# Side-chain requirements of a minibinder against PQQ biosynthesis protein C

The site on pyrroloquinoline quinone (PQQ) biosynthesis protein C from Pseudomonadota posed a problem of mixed chemistry. Its helices and loops set aliphatic and aromatic side chains among carboxylates and hydroxyls, so a binder had to cover nonpolar surface without depriving polar groups of their partners.

The target sequence was: MNPTRYHRLLADTTAARDRFLAIPVLTQALSGGITPALYLAFLEQAYHHVRHTCRLLALAAARTEDTPYREALFDYIAEERGHEAWILDDIAALGGDAVGVASGQPGAACSALVGYVHYAIDRISPYAMLGMVHVLEGMSTLLAQRAADALSHAFRHQGGAGFRYLTTHGALDVDHVAFFERLVNTLCDPDALPVITETARVVYQLYGDIFRDLGQRQEVLHAA

The starting 63-residue minibinder was: MFFRLKEGSPMAEAMVDAAESLDDDDDEDDRIVLFVLFVLTDAGAPPSYRQRAIRAFLRRQRR

All structures and binding outcomes were computed rather than measured. Each mutant was made from the best design so far, and its mutations were carried forward only if it improved on that design.

## 1. P10K/M11Q

Engineered into the starting design, P10K/M11Q was predicted to tighten binding, and both mutations were kept. In the binder's first helix, M11 had rested against target A144, A171 and L172. Q11 instead hydrogen-bonded to target Y165 and lay against L172 and D173, while K10 gave up the proline's packing on Y165. The new hydrogen bond was a plausible source of the gain, although neither mutation was tested alone.

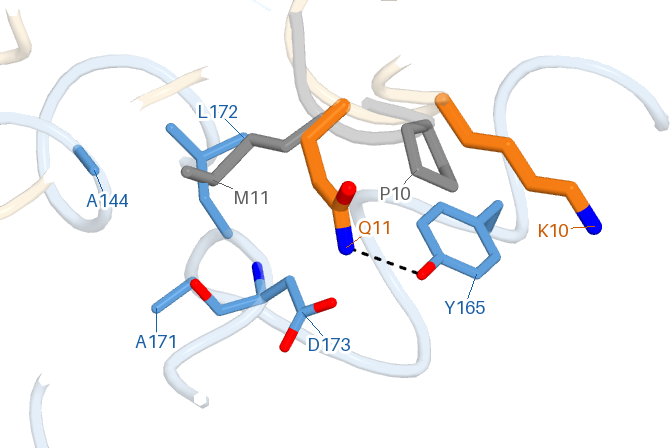
P10K/M11Q is shown with old side chains in gray, new ones in orange and target residues, including Y165, L172 and D173, in blue. In every panel, a dashed line is a polar contact in that particular model; the description keeps to bonds found in a majority of the models.

## 2. L22V/F38I

The predicted affinity of L22V/F38I came out behind that of the best design so far. Shortening binder loop residue L22 removed its contact with target F155. In the second helix, I38 still met target I34, Y39 and F42 but no longer reached L143. Either loss of nonpolar packing could have been responsible.

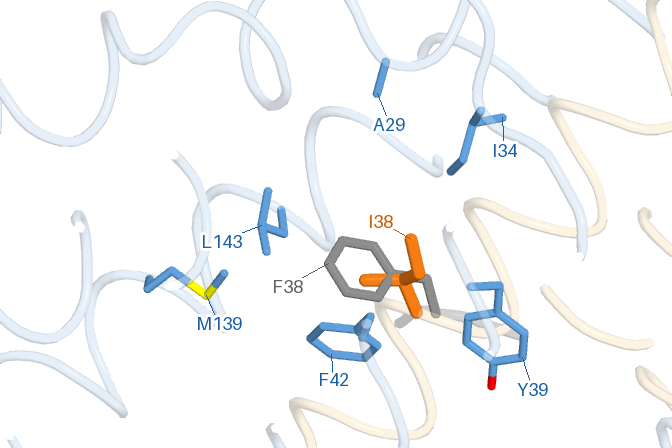
F38I is shown among target I34, Y39, F42 and L143.

## 3. M1K

Under M1K, the modeled interface became weaker. The binder's terminal methionine had touched target V50 and made a backbone hydrogen bond to S140, whereas lysine lay against target E79, H176 and F179. The charged side chain apparently drew the terminus to a position that did not repay those losses.

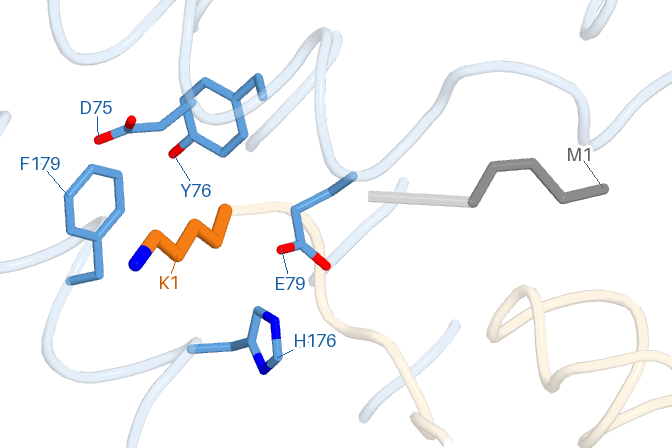
M1K is shown near target E79, H176 and F179, with the old binder laid onto the new pose.

## 4. R31A/L37F

With R31A/L37F in place, the binder was predicted to fall far short of the best design so far. No reliable pose emerged. Binder R31 had only grazed the target's G32–I34 loop, while L37 had packed against target Y39 and hydrogen-bonded to it through the backbone. A rigid ring may have crowded that tyrosine, but there were no new contacts to confirm this.

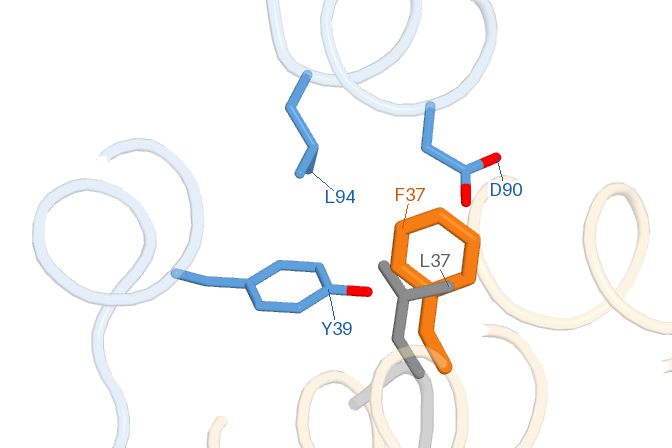
L37F is shown with target Y39, D90 and L94.

## 5. R31L/F38V

Modeling suggested that, upon R31L/F38V, the binder lost much of its affinity. L31 touched target G32, and V38 retained target Y39 and L143 but lost I34 and F42. Farther away, the salt bridge from binder K6 to target E79 disappeared. As in mutant 2, a smaller branched residue seemed unable to span the surface that phenylalanine covered, though an accompanying mutation again clouded the attribution.

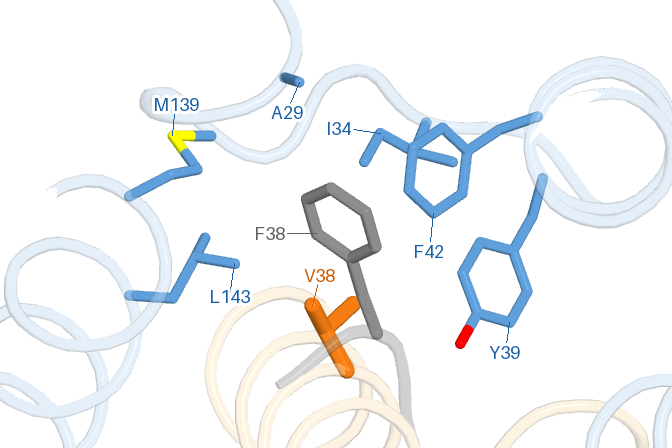
F38V is shown among target I34, Y39, F42 and L143.

## 6. F2N/P47W

Introducing F2N/P47W loosened predicted binding severely, and the binder could not be placed with confidence. Its F2 had occupied a largely hydrophobic pocket that included target L57, Y76, V133 and L136, a setting probably ill suited to a small polar amide. Replacing binder P47, which had rested on target W86, with bulky tryptophan may also have contributed.

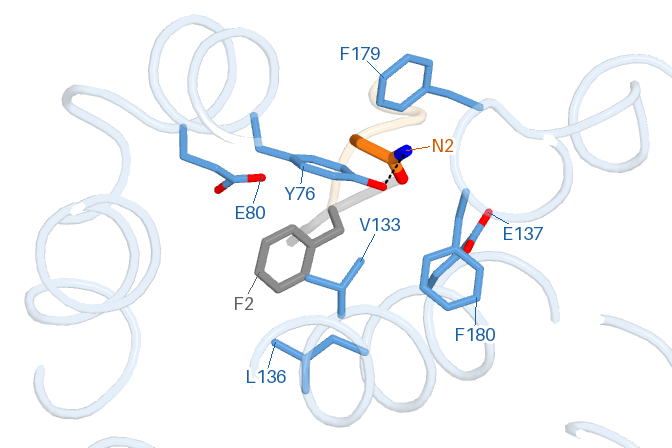
F2N is shown with target Y76, E80, V133 and L136.

## 7. Q11R/R31H/V39T

Set against the best design so far, Q11R/R31H/V39T came out behind in computed affinity. Binder R11 lay against target G170 and D173 without the glutamine's hydrogen bond to Y165, and H31 touched target L30 and G32. T39 kept the valine's contacts with target L143, A144 and A147, but brought a hydroxyl into that nonpolar patch. Both the missing bond and the cost of desolvating the hydroxyl were possible causes.

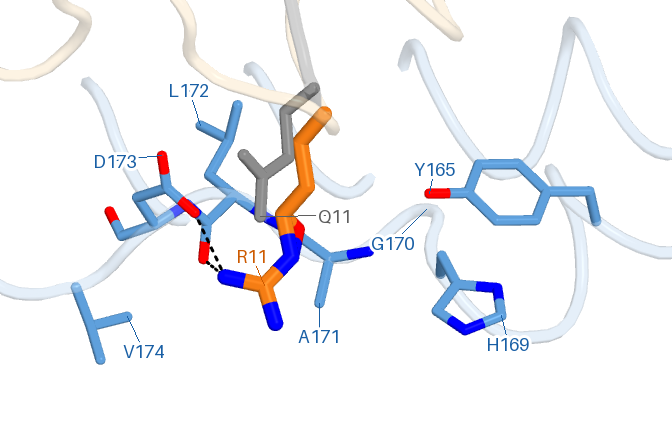
Q11R is shown beside target Y165, G170 and D173.

## 8. R4L/L37K/F38M

Under R4L/L37K/F38M, the predicted interface became far weaker, with no dependable pose. Binder R4 had hydrogen-bonded to the backbone of target E79, which a leucine side chain cannot do. L37K put a charge where leucine had covered target Y39, and F38M removed the ring beside target F42 and L143. Their separate costs could not be resolved.

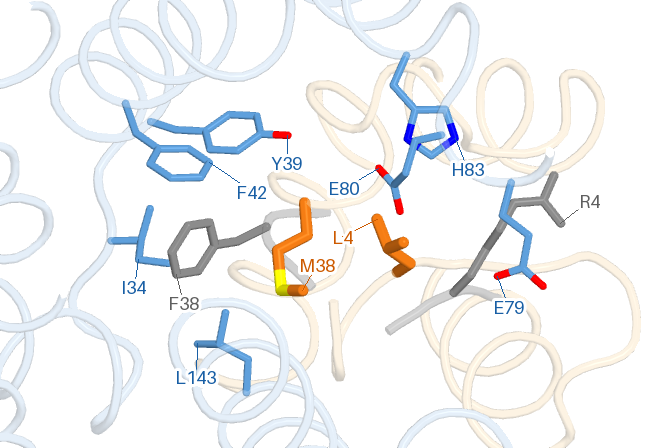
R4L and F38M are shown near target E79, Y39, F42 and L143, with the mutant laid onto the earlier design's pose.

## 9. A14L/R50L

With A14L/R50L in place, the modeled binder greatly underperformed the best design so far and had no trustworthy placement. In its third helix, R50 had formed a salt bridge with target D90 and a hydrogen bond to the backbone of W86. Leucine could supply neither. The binder's small A14 had sat against target L166, where added bulk may also have interfered.

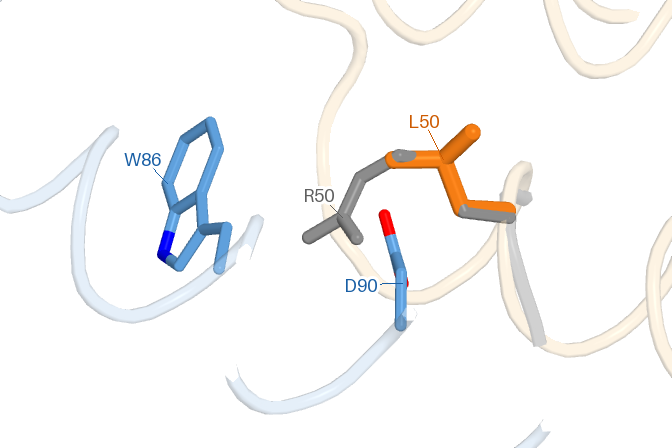
R50L is shown with target W86 and D90.

## 10. Q11E/V36F/R50L

Modeling indicated a large loss of affinity upon Q11E/V36F/R50L, again without a credible pose. Q11E introduced a carboxylate at a position next to target D173, and V36F enlarged a residue that had touched target L151. A second large loss involving R50L suggested that the arginine mattered, but charge repulsion or crowding could also have explained this one.

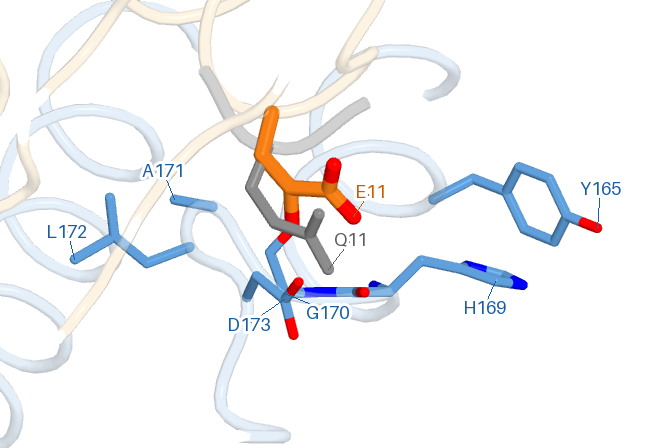
Q11E is shown beside target Y165, L172 and D173.

## 11. D42S

Engineered into the best design so far, D42S tightened predicted binding and was carried forward. Binder D42 had hydrogen-bonded to the side chain and backbone of target S140 and pressed against L143. Serine made only a backbone hydrogen bond with S140. Elsewhere, target E80 gained a salt bridge with binder R4 and a backbone hydrogen bond with M1, and binder Q11 bonded to the backbone of target D173. A small neutral residue probably avoided the cost of burying a charge beside leucine.

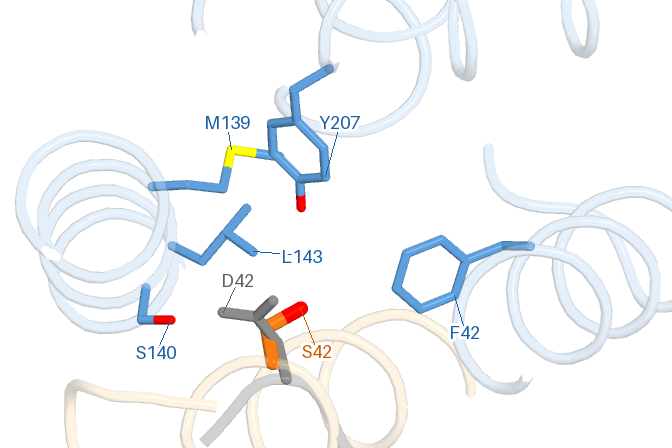
D42S is shown with target M139, S140 and L143.

## 12. L34Q

The computed affinity of L34Q fell behind that of the best design so far. Binder L34 had covered target I34, T35 and P36. Glutamine touched target G32 and I34 and hydrogen-bonded to the latter's backbone, but left T35 and P36. The added bond apparently did not compensate for the lost packing.

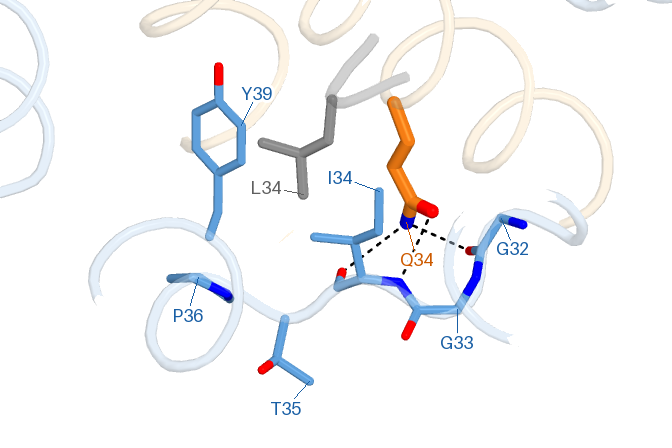
L34Q is shown along target G32, I34, T35 and P36.

## 13. F3L/P47K

Under F3L/P47K, the interface was predicted to weaken. Binder F3 had spanned target E137, S140, T141 and H176, of which leucine retained only H176. K47 exchanged the proline's contact with target W86 for a salt bridge to D89. That ion pair seemed insufficient to offset reduced packing at one or both positions.

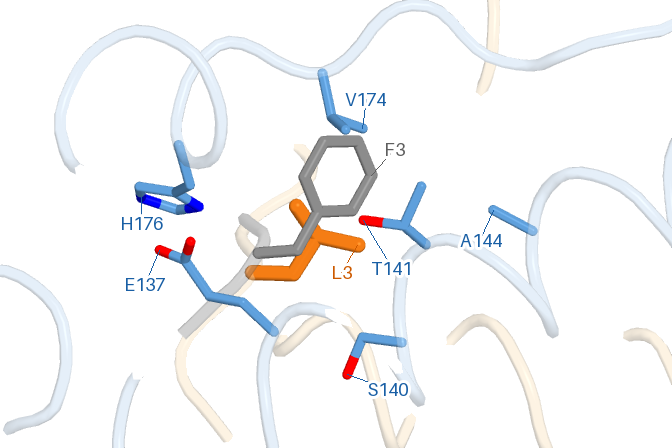
F3L is shown with target E137, S140, T141 and H176.

## 14. L37M/T41M

With L37M/T41M in place, the binder roughly matched the best design so far in predicted affinity, and the pair was not kept. M37 preserved the leucine's interactions with target Y39 and added L94. M41 traded the threonine's hydrogen bond to target Y39 for packing against F42, L43, A46 and I87. These gains and losses may have canceled.

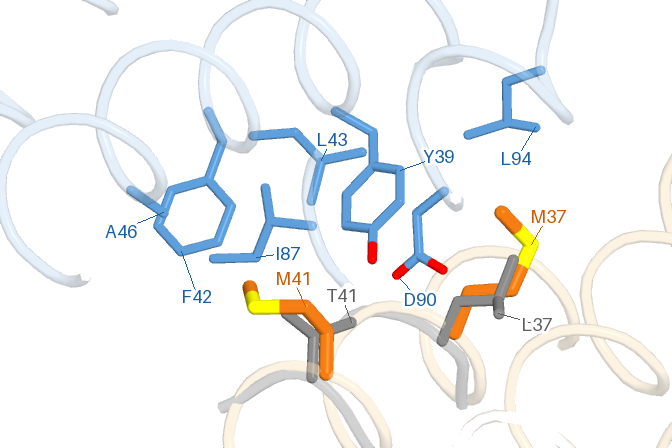
L37M/T41M is shown among target Y39, F42, L43, I87 and L94.

## 15. K10P/M15L/R31Q

Modeling suggested that, upon K10P/M15L/R31Q, the binder gained affinity, and all three mutations were retained. Restoring P10 recovered packing on target Y165, which lysine had scarcely reached. L15 met target L166 and A171 whereas methionine had met L151, and Q31 settled against target G33 in place of the arginine's glancing contacts. No single mutation could be credited, but the result was consistent with Q11, rather than K10, having helped mutant 1.

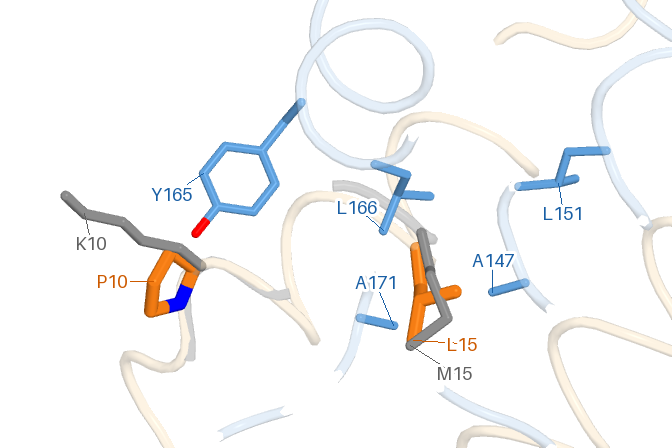
K10P and M15L are shown with target L151, Y165, L166 and A171.

## 16. I32D/L34W/S42N

Introducing I32D/L34W/S42N greatly loosened predicted binding. Binder D32 lost the isoleucine's contact with target A154 and set a charge against L151. W34 added target Y39 to the leucine's contacts, while N42 still touched target S140 but lacked the backbone hydrogen bond. The pose shifted, and binder F2 lost target T53 and L57. A buried charge or excess bulk could have driven this displacement.

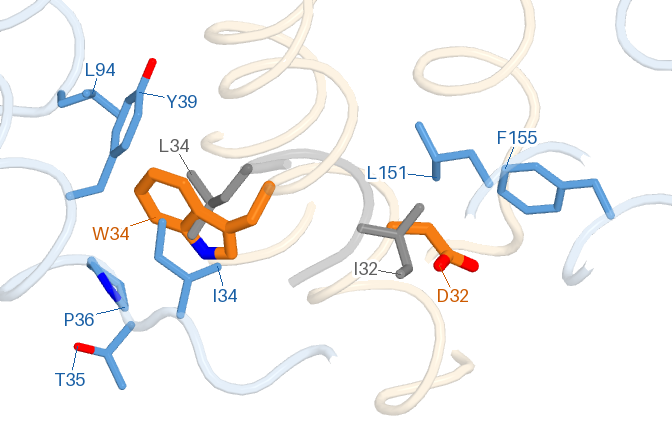
I32D and L34W are shown with target I34, P36, Y39 and L151.

## The final design and the preferences of the site

Mutant 15 was the best design overall. It differed from the start by M11Q/M15L/R31Q/D42S and was predicted to bind far better, with a confidently modeled interface.

Its sequence was: MFFRLKEGSPQAEALVDAAESLDDDDDEDDQIVLFVLFVLTSAGAPPSYRQRAIRAFLRRQRR

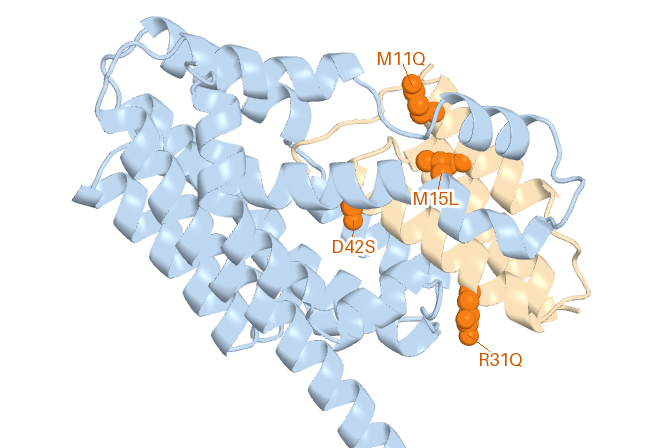
The final complex is shown with the target in pale blue, the binder in pale orange and side chains that differ from the start as orange spheres.

The predictions favored broad nonpolar coverage, with aromatic rings at binder F2, in the pocket around target Y76 and L136, at F3, near target H176, and at F38, between target Y39, F42 and L143. They also favored methionine at binder position 1, leucine at 34, and leucine or methionine at 37. The best design further placed P10, A14 and L15 against target Y165 and L166, and I32 and V39 against target L151 and L143, respectively.

The favored polar residues were a small neutral serine at binder position 42 beside target S140, glutamine at 11 beside target D173, and arginine at 50 paired with target D90. The predictions disfavored shrinking the aromatic anchors or putting charged and polar groups on nonpolar patches, even when a new hydrogen bond formed. Only the preferences at binder positions 1, 34 and 42 rested on single mutations; the others were inferred from combined mutations and modeled contacts.